A helical minibinder against a Pasteurellaceae flavodoxin

Target flavodoxin: MKPEVCIITGSTLGGAEYLAEHIEDLLKQQGFKPHLYHGPELEEVIEYQYWLVVTSTHSAGEIPDNLRPLFDLLEEDQMDLSNLHFSVIGLGNSDYDTFCYAANRVEDILQQKSAVQICPILKIDMKNTFDPEQEAEKWLPKFMQNL

Starting minibinder: MSKEDTKEEIEAAREIIALLIRLMLGDDEDAEEIQEEIRERMRDLKDEELRKEAADLVMLYEVFDENVPDEEKEELFEKMVKRAERAVEEVKKR

Backbone model:
């Protein structure tokens, strides 16, 4: 039985949401049980053992507003997430020094709470890619191998 | 999908692009309303290739620094139009 995968998205206009829907479809095709949440509250997602966080990065390096409350809470609370496994996909623009800083910050916060990262961050550079969905497709087997 | 349905979908995709450009270039007090309209129109768009390209342009816009000079905004606008034209041409080949 393949595990349930919690996909958590953060973006202003739903770009990360579209990418996550594509990933959700691919995971379903492979027999996994994905569940997609857009900017969720902690209570909606805390019981999942596997998170995939898909987030854009604004030019200032910030986590999007719809995702920031969740990660502010995680950072400030004394939580033990050692039973949580995760990976991160970041969307960014390599013209800025802050390229994918939101994804890096998500990674750092989860690691500070002892969550186990199961594959490296995928950083998608929207300046230089015409097909972010294909980049995620090529990365996804690495993620699935560790579920 | 009929040729008439395809024309309607191309026009719907163009409206999303026009809203993105308006959001990017304007000092509109209506920014939140424009954002919600983009989200709604994206949900209504049914052609998968047009929806993919519109979403890719949304992703590109979202990583853009809104505080850059007008010249950089115009460069992003030109890039978006070029990508949109390419996508429309591919759909028309059907």
């Amino acid at each position: 039985m393949k595990p349930e995968v919690c996909i958590i998205t953060g973006s202003t206009l739903g770009g990360a949401e579209y990418l996550a829907e594509h990933i959700e479809d691919l995971l379903k095709q492979q027999g996994f049980k994905p569940h997609l949440y857009h900017g969720p509250e902690l209570e909606e997602v805390i019981e999942y053992q596997y998170w995939l966080v898909v987030t854009s990065t604004h030019s200032a390096g910030e986590i999007p507003d719809n995702l920031r409350p969740l990660f502010d809470l995680l950072e400030e609370d004394q939580m033990d997430l050692s039973n949580l496994h995760f990976s991160v996909i970041g969307l960014g623009n390599s013209d800025y020094d802050t390229f994918c800083y939101a994804a890096n910050r998500v990674e750092d916060i989860l690691q500070q709470k002892s969550a186990v990262q199961i594959c490296p961050i995928l950083k998608i550079d929207m300046k230089n890619t015409f097909d972010p969905e294909q980049e995620a497709e090529k990365w996804l087997p690495k993620f699935m191998q560790n579920l | 999908m009929s040729k008439e349905d395809t024309k309607e979908e191309i026009e719907a995709a163009r409206e999303i692009i026009a809203l993105l450009i308006r959001l990017m270039l304007g000092d509109d007090e209506d920014a939140e309303e424009i954002q919600e309209e983009i989200r709604e129109r994206m949900r209504d768009l049914k052609d998968e290739e047009l929806r993919k390209e519109a979403a890719d342009l949304v992703m590109l816009y979202e990583v853009f620094d809104e505080n850059v000079p007008d010249e950089e905004k115009e460069e992003l606008f030109e890039k978006m139009v070029k990508r949109a034209e390419r996508a429309v041409e591919e759909v028309k080949k059907r």

The site on the flavodoxin comprises a loop from S11 to G14, the helix that follows it, a hydrophobic patch around L19, L91, M126 and P132, and a polar rim bearing E21, S59, D95, Y96, D131 and E133. The binder lays its third helix across this surface, flanked by its second and fourth. All structures and binding effects here come from computation, with none measured. Each variant mutates the incumbent, the best binder so far, and is compared with it.

The first variant, M59F with L60V in the third helix, is predicted to bind far more weakly. The binder's M59 lies in the hydrophobic patch, and phenylalanine keeps most of its partners while trading the target's Y18 for A16. Valine scarcely reaches the target's M126, against which leucine rested. A rigid ring may fit less well than flexible methionine, though the two mutations are not separated.

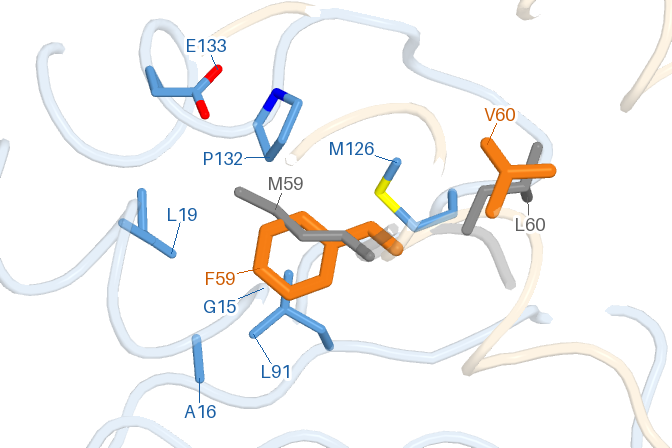
M59F and L60V near the target's L19, L91, M126 and P132, with old side chains gray, new ones orange and target residues blue. Throughout, dashed lines are the polar contacts of just the one model drawn; the description keeps to bonds found in a majority of the models.

With R39K in the second helix and E62I in the third, computed binding goes down sharply, and no reliable complex emerges. In the incumbent, R39 hydrogen-bonds to the backbone of the target's T12, while E62 bonds to the target backbone from T12 through G15. Backbone NH groups at the start of a helix make a natural pocket for an anion, and isoleucine has no oxygen to offer them.

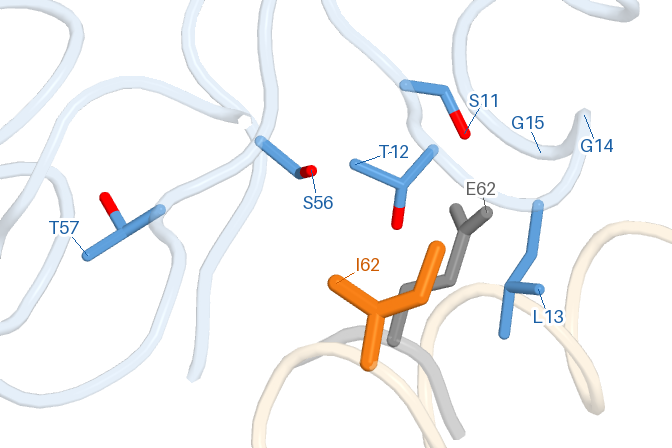
E62I beside the target's S11 to G15.

The pairing of D56T in the third helix with F64S in the following loop leaves predicted binding about the same, and is not kept. Threonine preserves the contact with the target's P132 and removes a negative charge near its E133, but the binder's K52 loses its salt bridge to that glutamate, so the effects may cancel. Both phenylalanine and serine only graze the target's Y96.

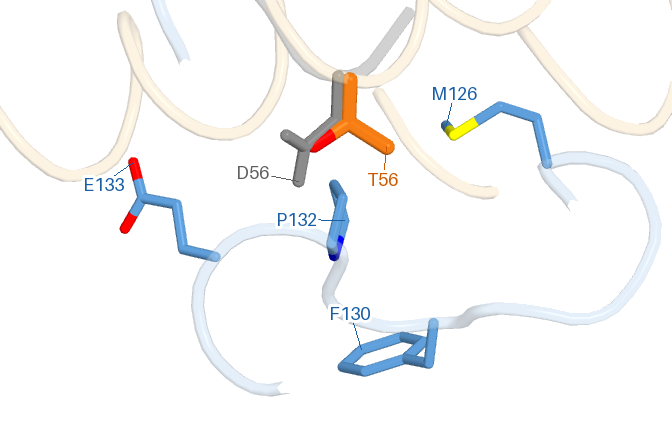
D56T near the target's P132 and E133.

K52R with E62D, both in the third helix, is predicted to boost binding, and this variant becomes the incumbent. Arginine retains the salt bridges to the target's D131 and E133. Aspartate gives up the bond to the target's T12 backbone but holds those to L13, G14 and G15. The binder's M42 and V58 now meet the target's Y18, and V58 also reaches its G14. A shorter carboxylate side chain may let the helix settle closer, although arginine could share the credit.

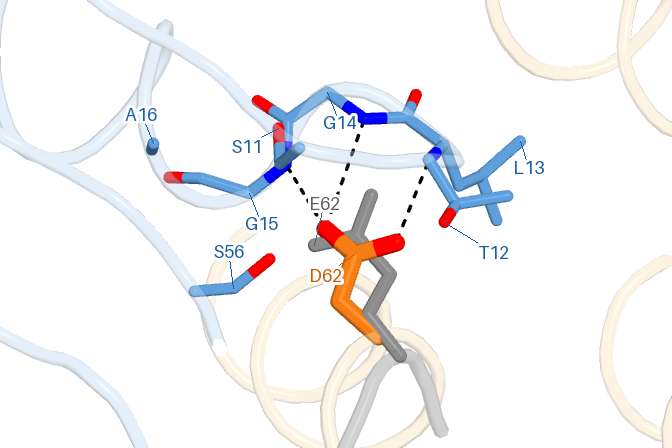
E62D beside the target's S11 to A16.

M42N in the second helix and Y61W in the third are together computed to be strongly unfavorable. Asparagine still touches the target's Y18, and tryptophan its L13, but the neighbors rearrange. The binder's I38 and R39 leave the target's L13, with R39 abandoning the T12 backbone for Y18. A bulkier ring or the loss of methionine's nonpolar surface may be displacing the second helix.

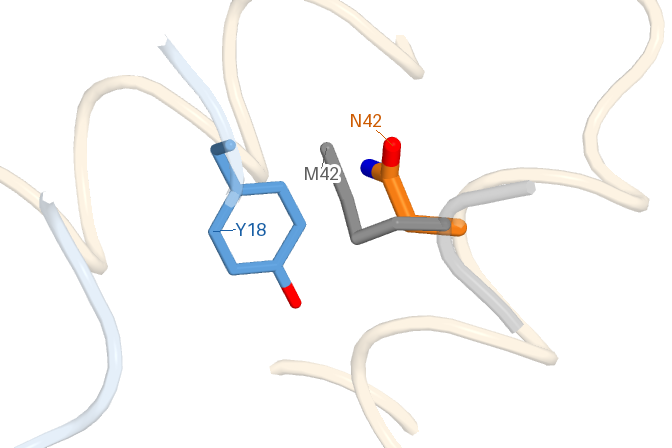
M42N beside the target's Y18, with the old binder laid onto the new pose.

A variant bearing I38Y in the second helix and R51A in the third is predicted to bind much more weakly. Tyrosine replaces nonpolar contact with the target's L13 by a hydrogen bond to its backbone, while alanine forfeits the salt bridge to the target's E21. The binder's R39 also lets go of the target loop. New hydrogen bonds from the binder's D62 and K79 apparently do not compensate.

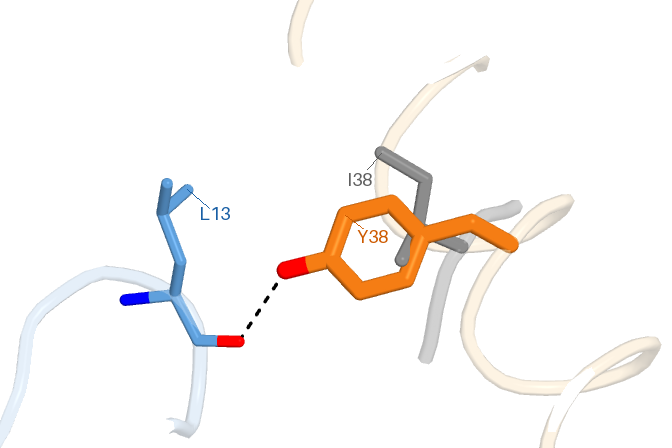
I38Y beside the target's L13.

Computed binding goes down with L23F in the first helix and L60A in the third. Phenylalanine rests on the target's T12 and L13, where leucine hardly reached, and alanine nearly loses the target's M126. The binder's R39 trades its hold on the loop for a salt bridge to the target's E17, and the binder's Y61 comes off L13. The added ring may be crowding out established contacts.

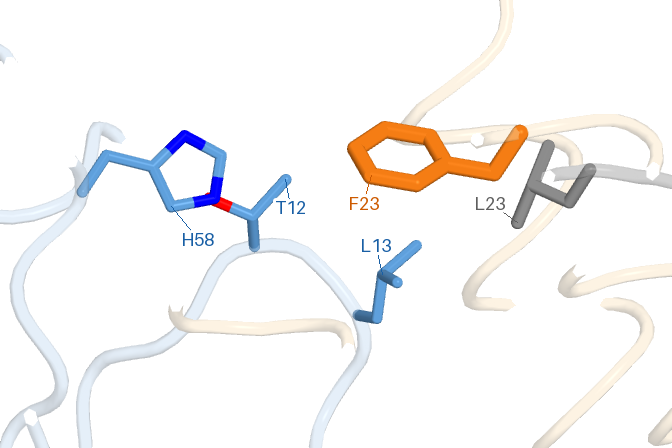
L23F near the target's T12, L13 and H58.

L60F with D62H, in the third helix, is predicted to diminish binding severely, leaving no dependable pose. Histidine is larger than aspartate and lacks its negative charge, so it probably suits the target's backbone pocket poorly. Whether phenylalanine fits against the target's M126 cannot be judged.

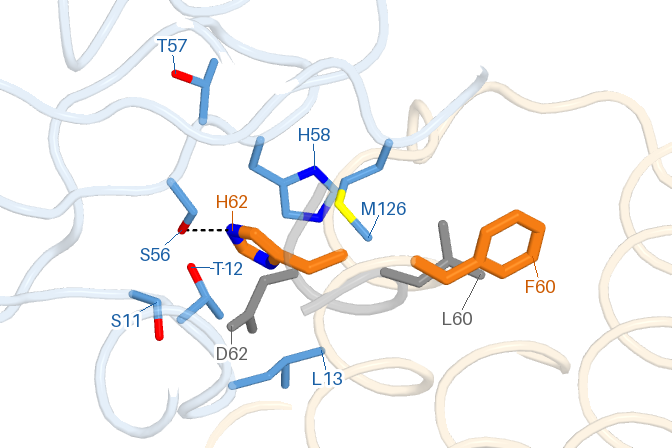
D62H and L60F near the target's S11 to L13, S56 to H58 and M126.

Shortening neighboring side chains through M59A and L60A makes little difference to computed binding, and the incumbent stands. A59 touches only the target's G15 and M126, giving up Y18, L19, L91 and P132, while A60 barely meets M126. The contacts do not explain this tolerance. It does suggest that the earlier setbacks involving L60V and L60A owe more to the incoming phenylalanines than to the loss of leucine.

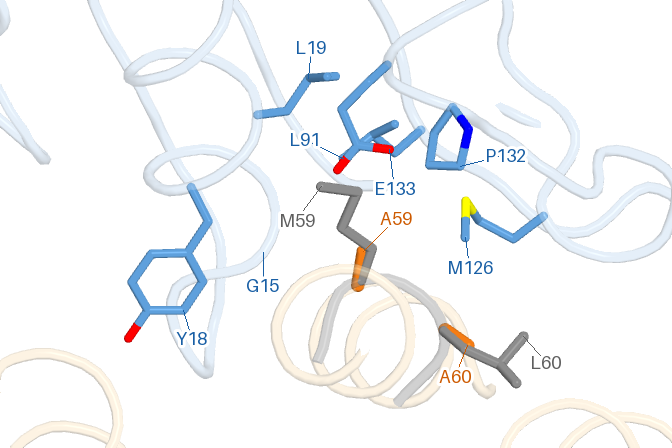
M59A and L60A near the target's G15, Y18, L19, L91, M126 and P132.

R39A in the second helix, combined with V58E in the third, is computed to be unfavorable. Alanine cannot reproduce arginine's bond to the target's T12 backbone. Glutamate stays against the target's L13 and G14 but loses its Y18, placing a charge where valine supplied nonpolar surface. The binder's D62 also loses its bond to the target's G14, so the disturbance seems to reach the anion pocket.

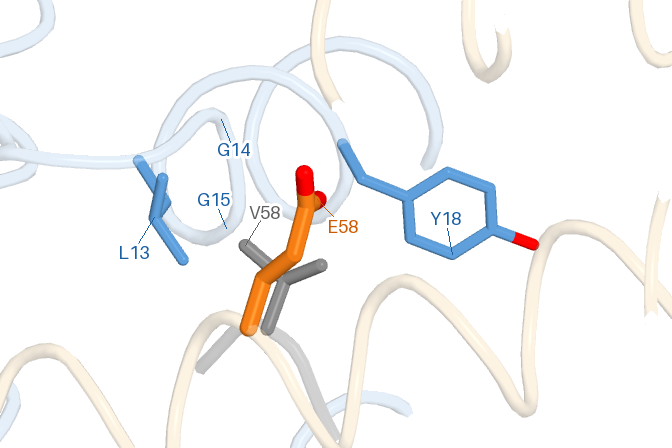
V58E among the target's L13, G14, G15 and Y18.

For R52F with D62G, again in the third helix, predicted binding falls steeply and the complex cannot be modelled with confidence. Phenylalanine cannot form salt bridges to the target's D131 and E133, and glycine leaves the backbone pocket empty and may loosen the binder's helix. Isoleucine, histidine and glycine at position 62 thus share an outcome, pointing to a need for the carboxylate, although each comes with another mutation.

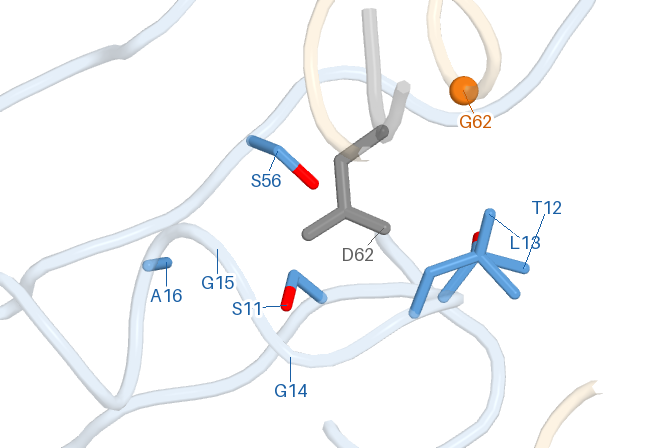
D62G beside the target's S11 to A16.

Q35E in the second helix with E72T in the fourth is predicted to bind more tightly, and both mutations are carried forward. Position 35 lies against the target's L13 as before. The binder's E72 sat near the like charge of the target's D95, whereas threonine hydrogen-bonds to it. The binder's D70 now packs against and bonds to the target's Y96, and its D65 bonds to the target's A60 backbone. Turning repulsion into a hydrogen bond plausibly helps this edge close, though Q35E may contribute.

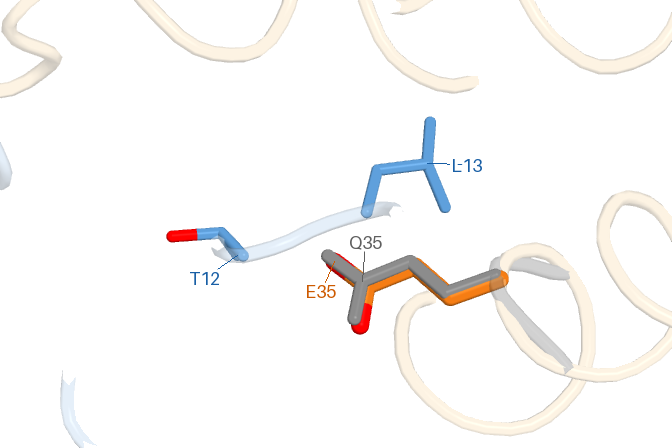
Q35E beside the target's T12 and L13.

The third-helix mutations L60M and V63A are predicted to diminish binding. Methionine meets the target's M126 just as leucine does. Alanine keeps the target's G92 and M126 but no longer reaches L91 or N93, and the binder's D70 loses its bond to the target's Y96. Valine's branched side chain probably fills this recess better.

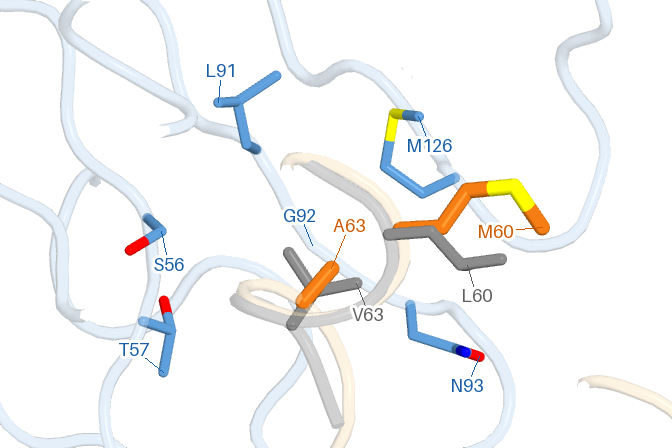
V63A and L60M near the target's L91, G92, N93 and M126.

When V63A is instead paired with M80V in the fourth helix, computed binding goes down by a large margin. Alanine sheds the same contacts, and the binder's D65 and D70 both lose hydrogen bonds to the target's Y96. M80 only brushed the target's F130, and valine makes no lasting contact. The repeated decline implicates V63A, while its greater size here might reflect altered packing within the binder.

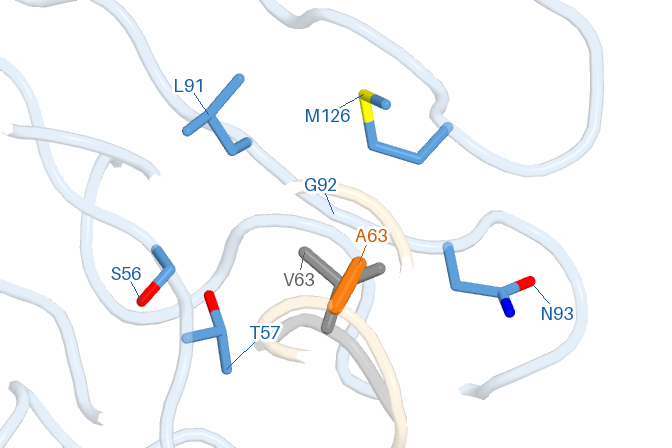
V63A near the target's S56, T57, L91, G92, N93 and M126.

R51K in the third helix, with V68A in the following loop, is predicted to bind more weakly. Lysine keeps the positive charge yet makes no steady salt bridge to the target's E21, perhaps lacking arginine's reach. Alanine still touches the target's Y96, but the binder's D65 and D70 lose their bonds to the target's A60 and Y96, respectively. Either change could account for the decline.

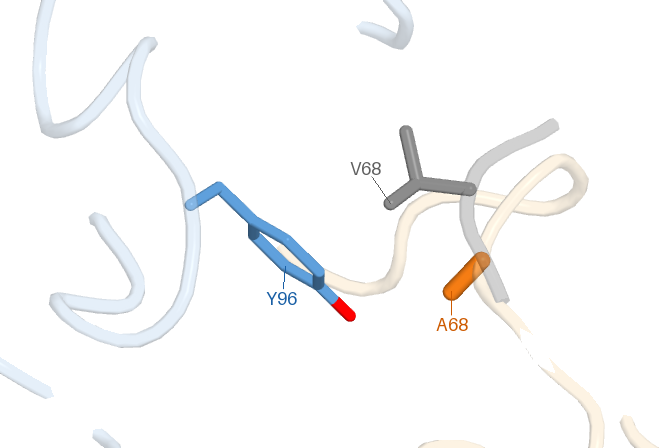
V68A beside the target's Y96.

The best design overall carries Q35E, K52R, E62D and E72T. Its interface is modelled with confidence, and it is predicted to bind more tightly than the starting minibinder.

Final minibinder: MSKEDTKEEIEAAREIIALLIRLMLGDDEDAEEIEEEIRERMRDLKDEELRREAADLVMLYDVFDENVPDETKEELFEKMVKRAERAVEEVKKR

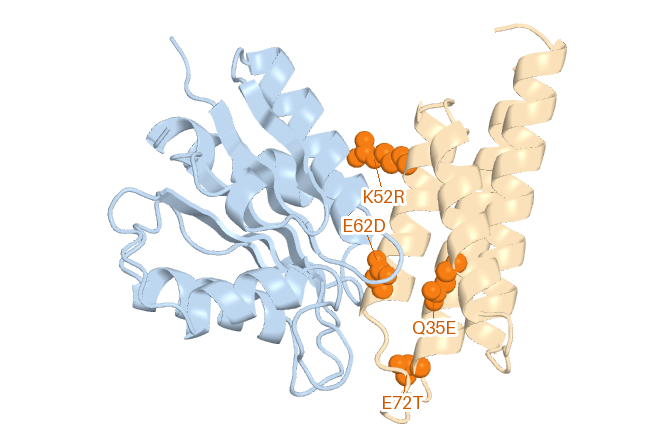
The final complex, with the target pale blue, the binder pale orange and side chains that differ from the start as orange spheres.

Against this flavodoxin, the predictions favor above all a carboxylate at binder position 62, facing the target backbone from L13 to G15, with aspartate in the best design. Around it they favor the binder's I38, M42, V58 and Y61 as nonpolar cover for the target's L13 and Y18, R39 to hold the target's T12 backbone, and V63 to fill the recess by the target's L91 and N93. The acidic rim appears to suit arginines at binder positions 51 and 52, a neutral hydrogen-bonding residue at 72, and an intact binder loop against the target's Y96. Positions 59 and 60 tolerate alanine despite their central location.

Because the mutations come in pairs, these preferences remain inferences. The predictions argue against removing the carboxylate at 62, adding bulkier rings around the target's L13 or in its hydrophobic patch, placing a charge at 58, shrinking V63, and treating lysine as interchangeable with arginine.